The target was a bacterial DUF3861 domain-containing protein.

Target sequence: MGIYKYKVTVEDLGERKVDPDVHAPLVFYPENHDNILNIAERQASRWPAFTADEAASLAIGLKLFAEVGLKHRNDPLFAPLMPHLREFIGRLKQGPATSSSQALGPDDVLAVEAKP

Starting minibinder sequence: SEEELFRLFKRVIKVSVSEENFKKLQERFKDNPNAFFEQLIEYMKKTGPGKEFLKSLGFDEDAIDDFFEQVADYLIIRDFDDVDEFLEFLREQE

Predicted structure:
Amino acid sequence: MGIYKYKVTVEDLGERKVDPDVHAPLVFYPENHDNILNIAERQASRWPAFTADEAASLAIGLKLFAEVGLKHRNDPLFAPLMPHLREFIGRLKQGPATSSSQALGPDDVLAVEAKP
Amino acid sequence: SEEELFRLFKRVIKVSVSEENFKKLQERFKDNPNAFFEQLIEYMKKTGPGKEFLKSLGFDEDAIDDFFEQVADYLIIRDFDDVDEFLEFLREQE
Repeated sequence: MGIYKYKVTVEDLGERKVDPDVHAPLVFYPENHDNILNIAERQASRWPAFTADEAASLAIGLKLFAEVGLKHRNDPLFAPLMPHLREFIGRLKQGPATSSSQALGPDDVLAVEAKP
Repeated sequence: SEEELFRLFKRVIKVSVSEENFKKLQERFKDNPNAFFEQLIEYMKKTGPGKEFLKSLGFDEDAIDDFFEQVADYLIIRDFDDVDEFLEFLREQE
């Protein structure tokens, strides 16, 4: 699998009464193991309760954050978060249709093996 | 390295999980790769052969725990479409 390279631009629209100064745009060039634009489309489709902006914000924000977390997985700031991040990502990929009976039960394989 | 991590993971799978049980996991979770990874890793952590293999390579208990955590981090954060894509990824690891 190759690595995906992106240009991200954040522009302050200035549409507010408080803090009238418009910040200069931020431009940065993250890399990611995944096609995050495809992920955003899949997440929007899988979670119809999110608006398009929410789905894009969640998918892109999460992937950019997770890539940094993976790089620094042993840092005391990130290490305690990693198990929870894995759980969140796993549940997000499942979609909202999952009930408790379809949820990932860590004992499904163990229960099957214990019965014979 | 990431490549060496997954080469070792592949060897741990081979000693820990029978072809029959691996096939059962594939069938149960073919469209849910994160469930597949979590179940596979939990199974290998709870059975003896995988840990004993890692111990034979010089891993202590803390290193074994870190190995499985690291694999879980890399696998679950990645976006595999299905289990078949994961298996192709593993085949690419020499």

All structures and binding changes were computed rather than measured, and reflect how a structure prediction model judged each variant's interface.

The first variant, K46M, replaced a lysine in binder helix 3 that formed a salt bridge with target Asp107. Predicted binding was essentially unchanged. Met46 made no lasting contact with the target, suggesting that the bridge was dispensable, and the starting design remained the current lead.

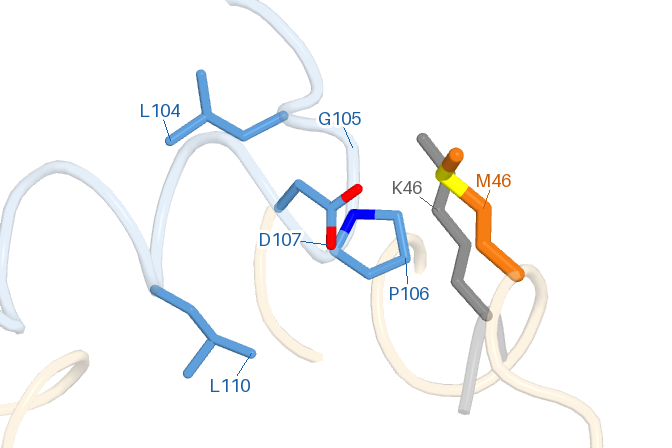
K46M near target Asp107, with the old side chain in gray, the new one in orange and target residues in blue. Dashes in these pictures mark polar contacts in a single prediction; the discussion ignores those that don't recur across predictions.

R28L altered a helix 2 arginine that had no stable target contact. The variant ranked level with the current lead. Leu28 rested against target Val109, and binder Arg78 gained a salt bridge to target Asp34, but these additions apparently counted for little.

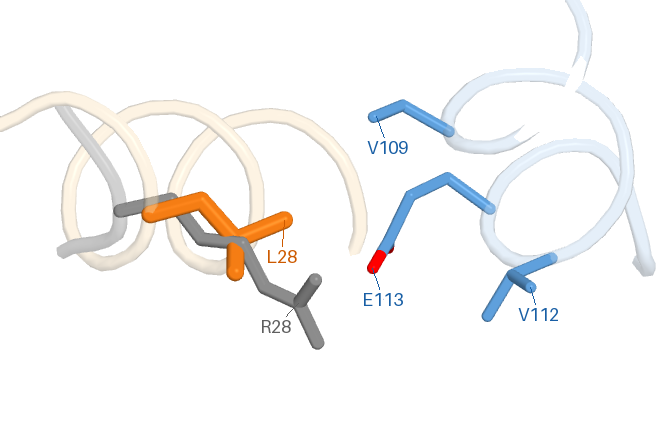
R28L beside target Val109, Val112 and Glu113.

R28Q exchanged the same unengaged arginine for a neutral, polar residue. There was no clear predicted gain or loss. Gln28 only grazed target Leu104 and Val109, and position 28 seemed tolerant of varied chemistry in this background.

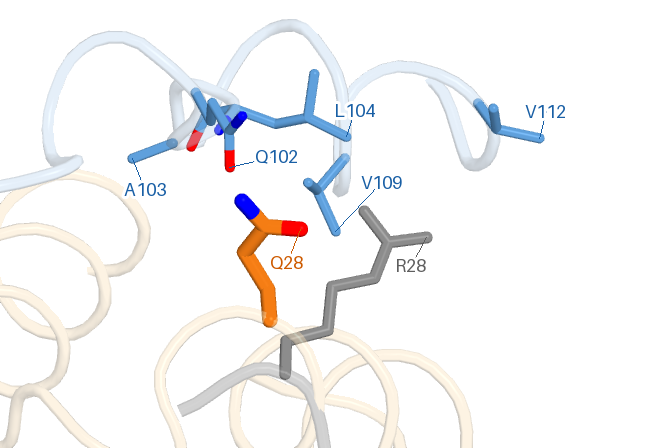
R28Q with target Leu104 and Val109.

In E2H+L25I, the original binder Glu2 had brushed target His33, while Leu25 in helix 2 had packed against target Val109. Predicted binding held steady. His2 made no persistent contact, and Ile25 still met Val109, as expected of a similar aliphatic side chain.

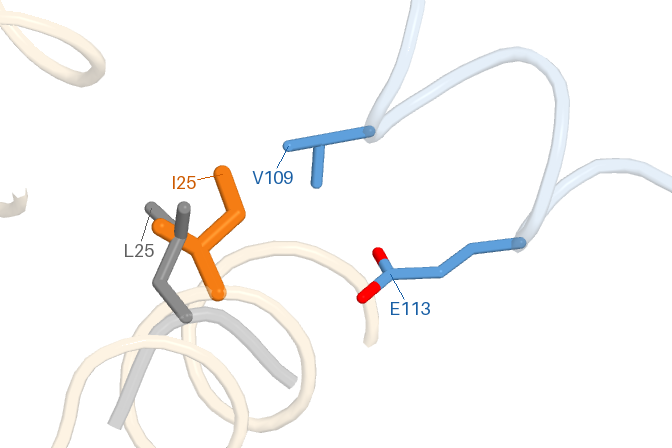
L25I near target Val109 and Glu113.

L25F+D66E enlarged the leucine facing target Val109 and lengthened a helix 5 aspartate paired with target Arg73. The ranking hardly moved. Glu66 preserved the salt bridge, while Phe25 only skimmed Val109, implying that close packing there was not essential.

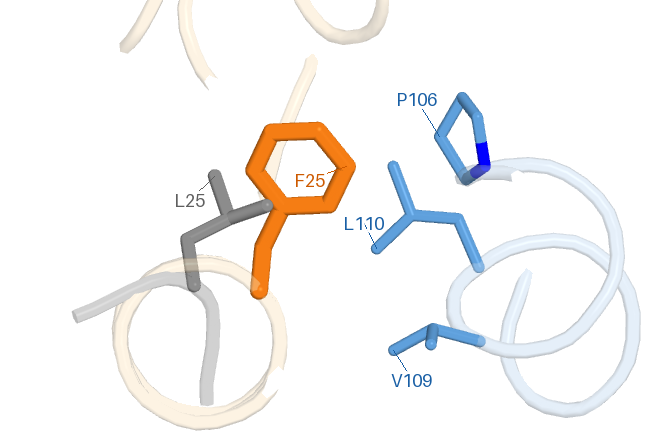
L25F among target Pro106, Val109 and Leu110.

I77W changed the end of helix 5, where binder Ile77 packed against target Leu70 and hydrogen-bonded through its backbone to target Lys63. The swap was predicted to impair binding. The variant could not be placed reliably on the target, possibly because the bulky indole did not fit the space beside Leu70.

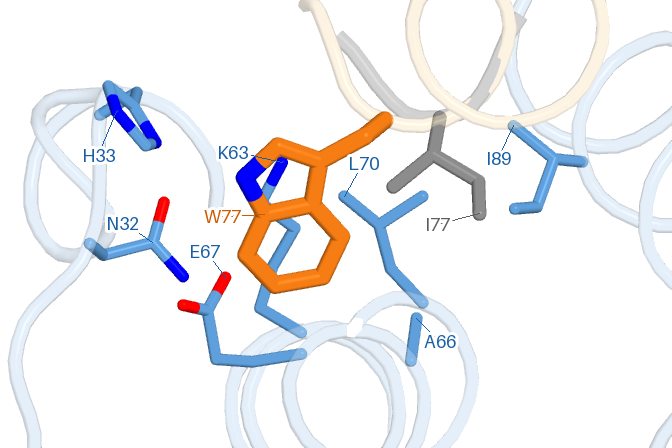
I77W with target Lys63, Ala66, Leu70 and Ile89.

Y43F removed the hydroxyl from a helix 3 tyrosine that lay against target Leu110 and Glu113 and hydrogen-bonded to the latter. It was a comparable predicted binder. Phe43 contacted target Leu110 and Val112 without the hydrogen bond, so the ring alone appeared sufficient.

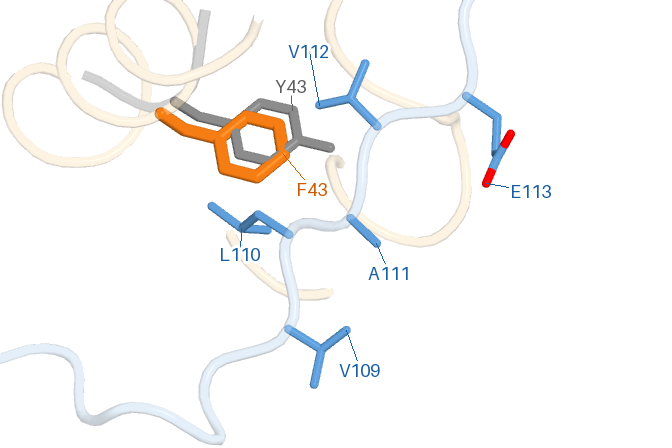
Y43F beside target Leu110, Val112 and Glu113.

N21Q+E85R extended a helix 2 asparagine that hydrogen-bonded to target Glu113 and reversed a helix 6 charge with no regular target partner. Predicted binding stayed much the same. Gln21 still touched Glu113 but bonded to the backbone of target Leu110, plausibly an even trade, and Arg85 remained unengaged.

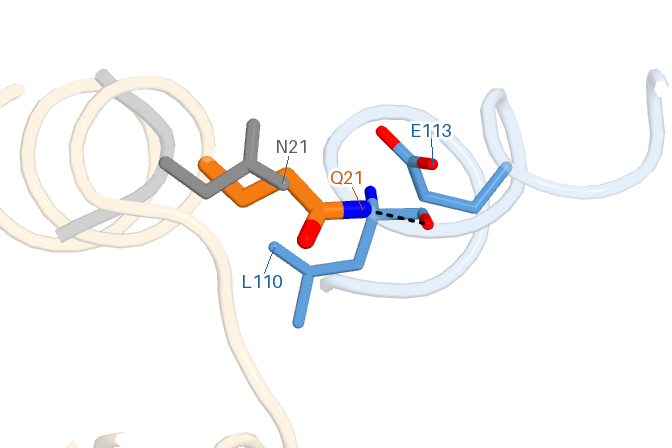
N21Q with target Leu110 and Glu113.

F29Q+D73L+F80Y involved binder Phe29, which rested on target Leu104, and binder Asp73, which bridged to target Arg73 and Arg86 and touched Met82. Binder Phe80 had no settled contact. The variant ranked lower, and its binding position was too uncertain to assign contacts. Removing an acidic helix 5 residue from between the arginines was a plausible cause, although no swap was tested alone.

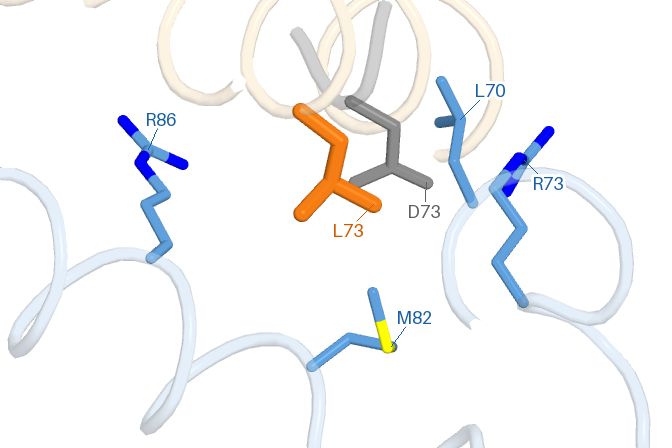
D73L among target Arg73, Met82 and Arg86.

A72S+I77Y+R78N spanned helix 5 and the following loop. Binder Ala72 had contacted target Arg86, Ile77 target Lys63 and Leu70, and Arg78 target His33 and Lys93. The result was a predicted loss, with no dependable model of the complex. An aromatic residue at position 77 may have crowded the site, as suspected for tryptophan, but the other swaps could also have contributed.

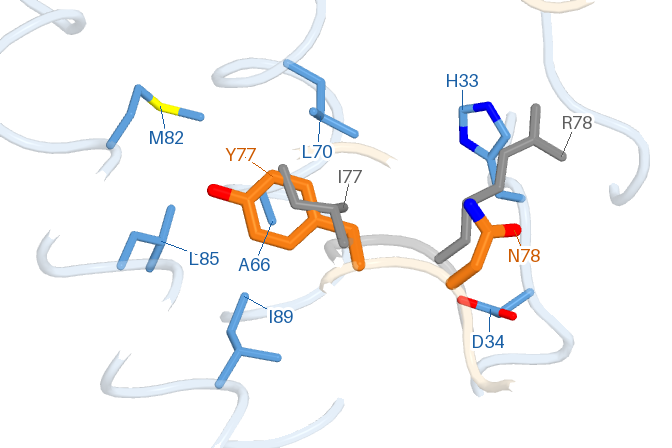
I77Y+R78N near target His33, Asp34 and Leu70.

F29Y+E92D added a hydroxyl to the helix 2 ring lying on target Leu104 and shortened a helix 6 glutamate that scarcely reached target Met1. This variant was a better predicted binder and became the current lead. Tyr29 and Asp92 kept the contacts of their predecessors, leaving the gain unexplained and attributable to neither swap individually.

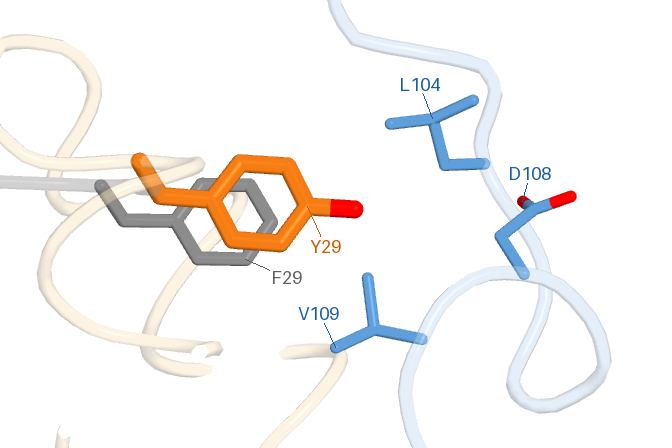
F29Y with target Leu104, Asp108 and Val109.

E2L+A72E+R78Q was built on that lead, in which binder Glu2 hydrogen-bonded to target His33, Ala72 lay against target Arg86, and Arg78 contacted target His33 and Lys93. It ranked lower. Leu2 touched His33 without the hydrogen bond, Gln78 retained the arginine's contacts, and Glu72 barely met Arg86 despite their opposite charges. Poorer packing at position 72 or the missing hydrogen bond might have been responsible.

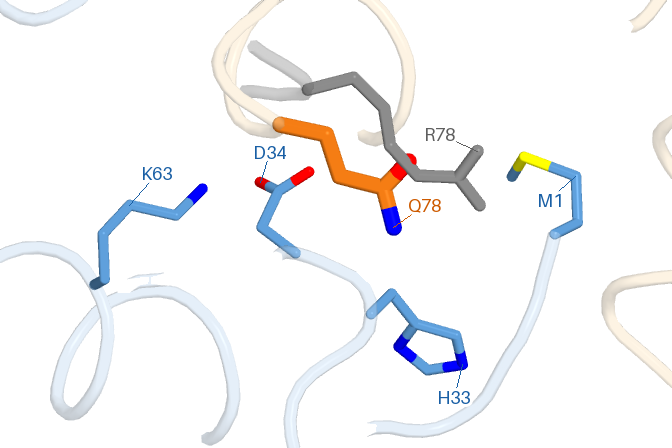
R78Q near target Met1, His33 and Asp34.

I76A trimmed a helix 5 isoleucine that pressed against target Arg86 and made a backbone hydrogen bond to target Lys93. The swap was predicted to improve binding and was carried forward. Ala76 kept both interactions, while binder Asn32, Asn34 and Gln39 gained packing against target Gln94, Lys93 and Asp107, respectively. Although binder Leu25 lost touch with target Val109, the smaller side chain probably let the surrounding surfaces settle closer together.

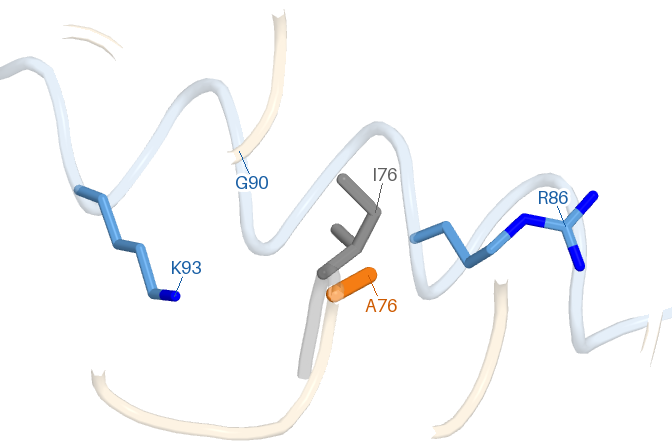
I76A beside target Arg86, Gly90 and Lys93.

P49K replaced a helix 4 proline that had no sustained target contact. The variant ranked alongside the current lead and was not retained. Lys49 likewise found no partner, consistent with a position outside the interface.

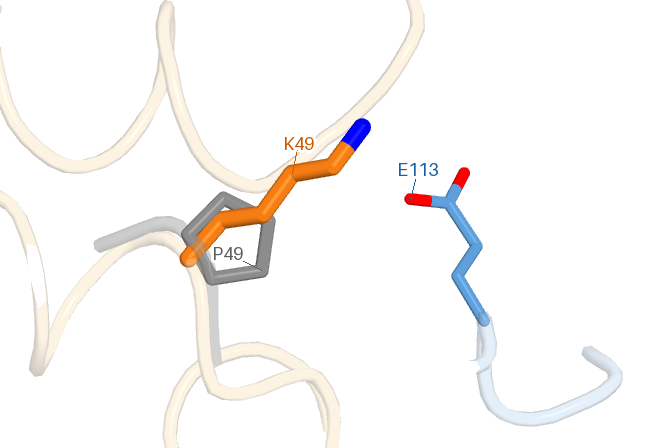
P49K shown with target Glu113.

In N34I+D66N, binder Asn34 of helix 3 had packed against target Gly90 and Lys93 and hydrogen-bonded to the lysine, while binder Asp66 had made a salt bridge and backbone hydrogen bond with target Arg73. The pair gave a poorer predicted binder. Ile34 kept the packing but lost the hydrogen bond, Asn66 held Arg73 by hydrogen bonding alone, and the recently gained packing of binder Asn32 and Gln39 disappeared. Either lost polar interaction could have mattered.

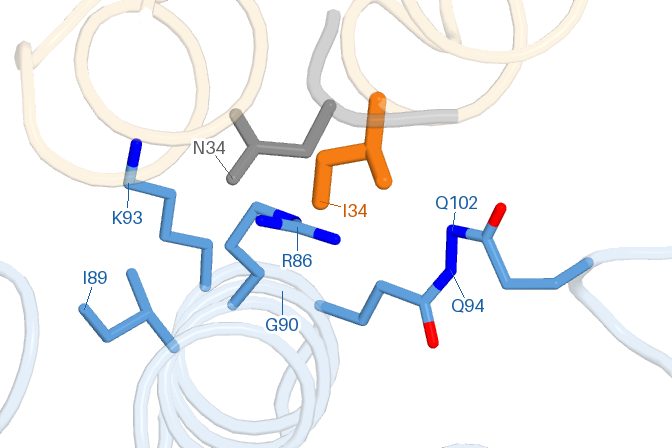
N34I with target Gly90, Lys93 and Gln94.

A76F put an aromatic ring in place of the binder alanine that contacted target Arg86 and Lys93. A predicted loss followed. Phe76 still touched Arg86, but its backbone hydrogen bond to Lys93 was gone, as was the packing of binder Gln39 against target Asp107. With alanine outranking both isoleucine and phenylalanine, the position appeared to have little room.

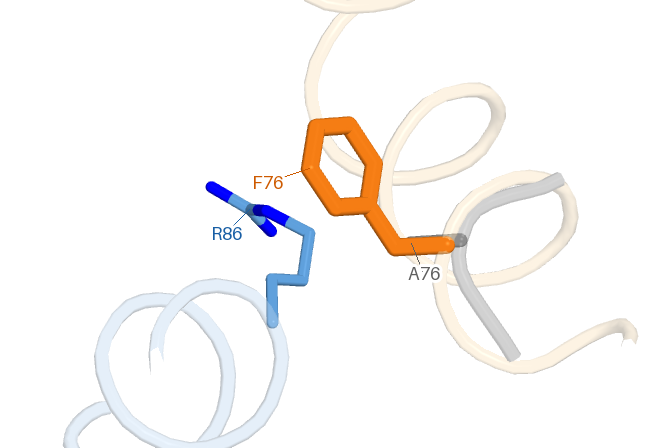
A76F next to target Arg86.

K23E+E52D+R78Y changed binder Lys23 and Glu52, neither in steady contact, together with loop residue Arg78, which lay against target His33, paired with target Asp34 and bonded through its backbone to target Lys93. The variant ranked higher and became the current lead. Tyr78 gave up the salt bridge but kept the backbone bond, packed against target Met1 and His33, and hydrogen-bonded to His33. Binder Phe80 also gained packing against Met1, and binder Arg28 against target Asp107. Since Glu23 and Asp52 stayed unengaged, the tyrosine's ring and hydroxyl offered a plausible explanation, though its effect was not isolated.

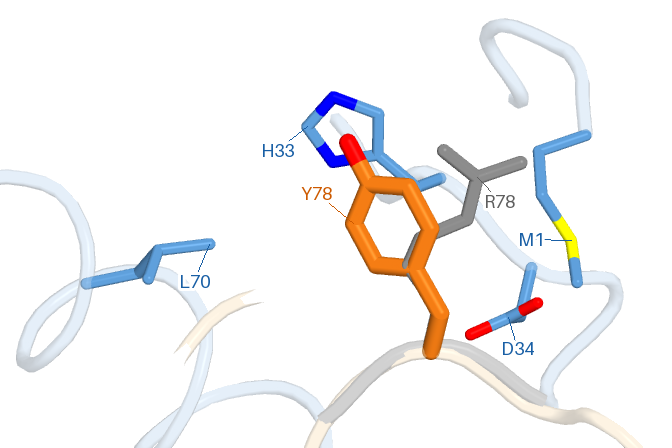
R78Y among target Met1, His33 and Asp34.

R28Y+E69M+A76S replaced binder Arg28, by then salt-bridged to target Asp107 and Asp108, along with Glu69, which paired with target Arg86, and Ala76, which packed against that arginine. The predicted loss was large. Tyr28 lay on target Leu104 and Val109 instead, Met69 only brushed target Arg73 and Arg86, and Ser76 kept its packing and made a backbone bond to target Lys93. Binder Asp31 and Gln39 also lost hydrogen bonds to the target. Removing charge pairs from separate patches at once was a likely cause, but the individual effects could not be separated.

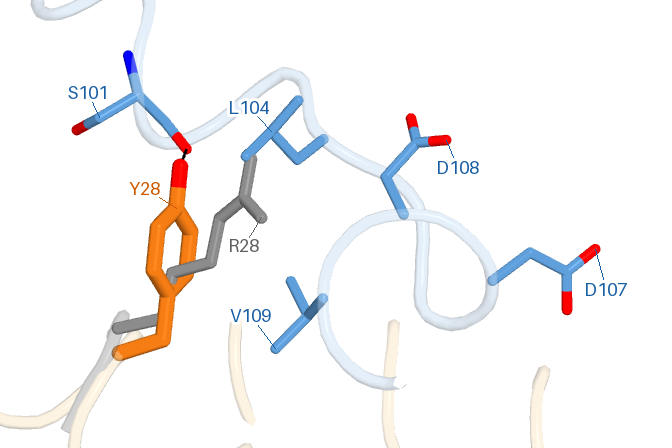
R28Y near target Leu104, Asp107, Asp108 and Val109.

The best design overall carried K23E+F29Y+E52D+I76A+R78Y+E92D. It ranked far higher than the starting design, and its interface was predicted with confidence.

Final sequence: SEEELFRLFKRVIKVSVSEENFEKLQERYKDNPNAFFEQLIEYMKKTGPGKDFLKSLGFDEDAIDDFFEQVADYLAIYDFDDVDEFLEFLRDQE

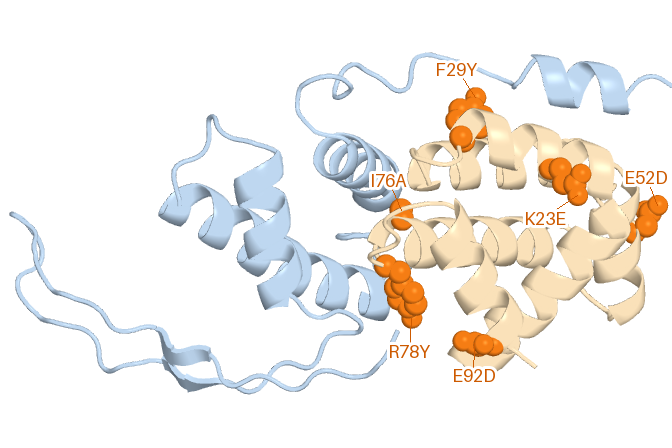
The final complex, with the target in pale blue, the binder in pale orange and side chains that differ from the start as orange spheres.

Taken together, the predictions favored an acidic face on binder helix 5, with Asp66, Glu69 and Asp73 meeting target Arg73 and Arg86. Beside these, they favored a small alanine at binder position 76 and retained Ala72, both against target Arg86, with aliphatic Ile77 against target Ala66 and Leu70. In the following binder loop, the best design placed Tyr78 against target Met1 and His33, while Asp79 and Asp81, which were never varied, paired with target Arg42. Binder Asn34 supplied a hydrogen bond to target Lys93, and binder Arg28, Tyr29 and Gln39 engaged the acidic region around target Asp107.

The predictions disfavored bulky aromatic residues at binder positions 76 and 77 and, on evidence from combined swaps only, removal of the helix 5 acids or the Asn34 amide. Conservative swaps at binder positions 21, 25 and 43 made little difference. Arg28 was replaceable before it formed salt bridges, so its early tolerance was no guarantee for later designs.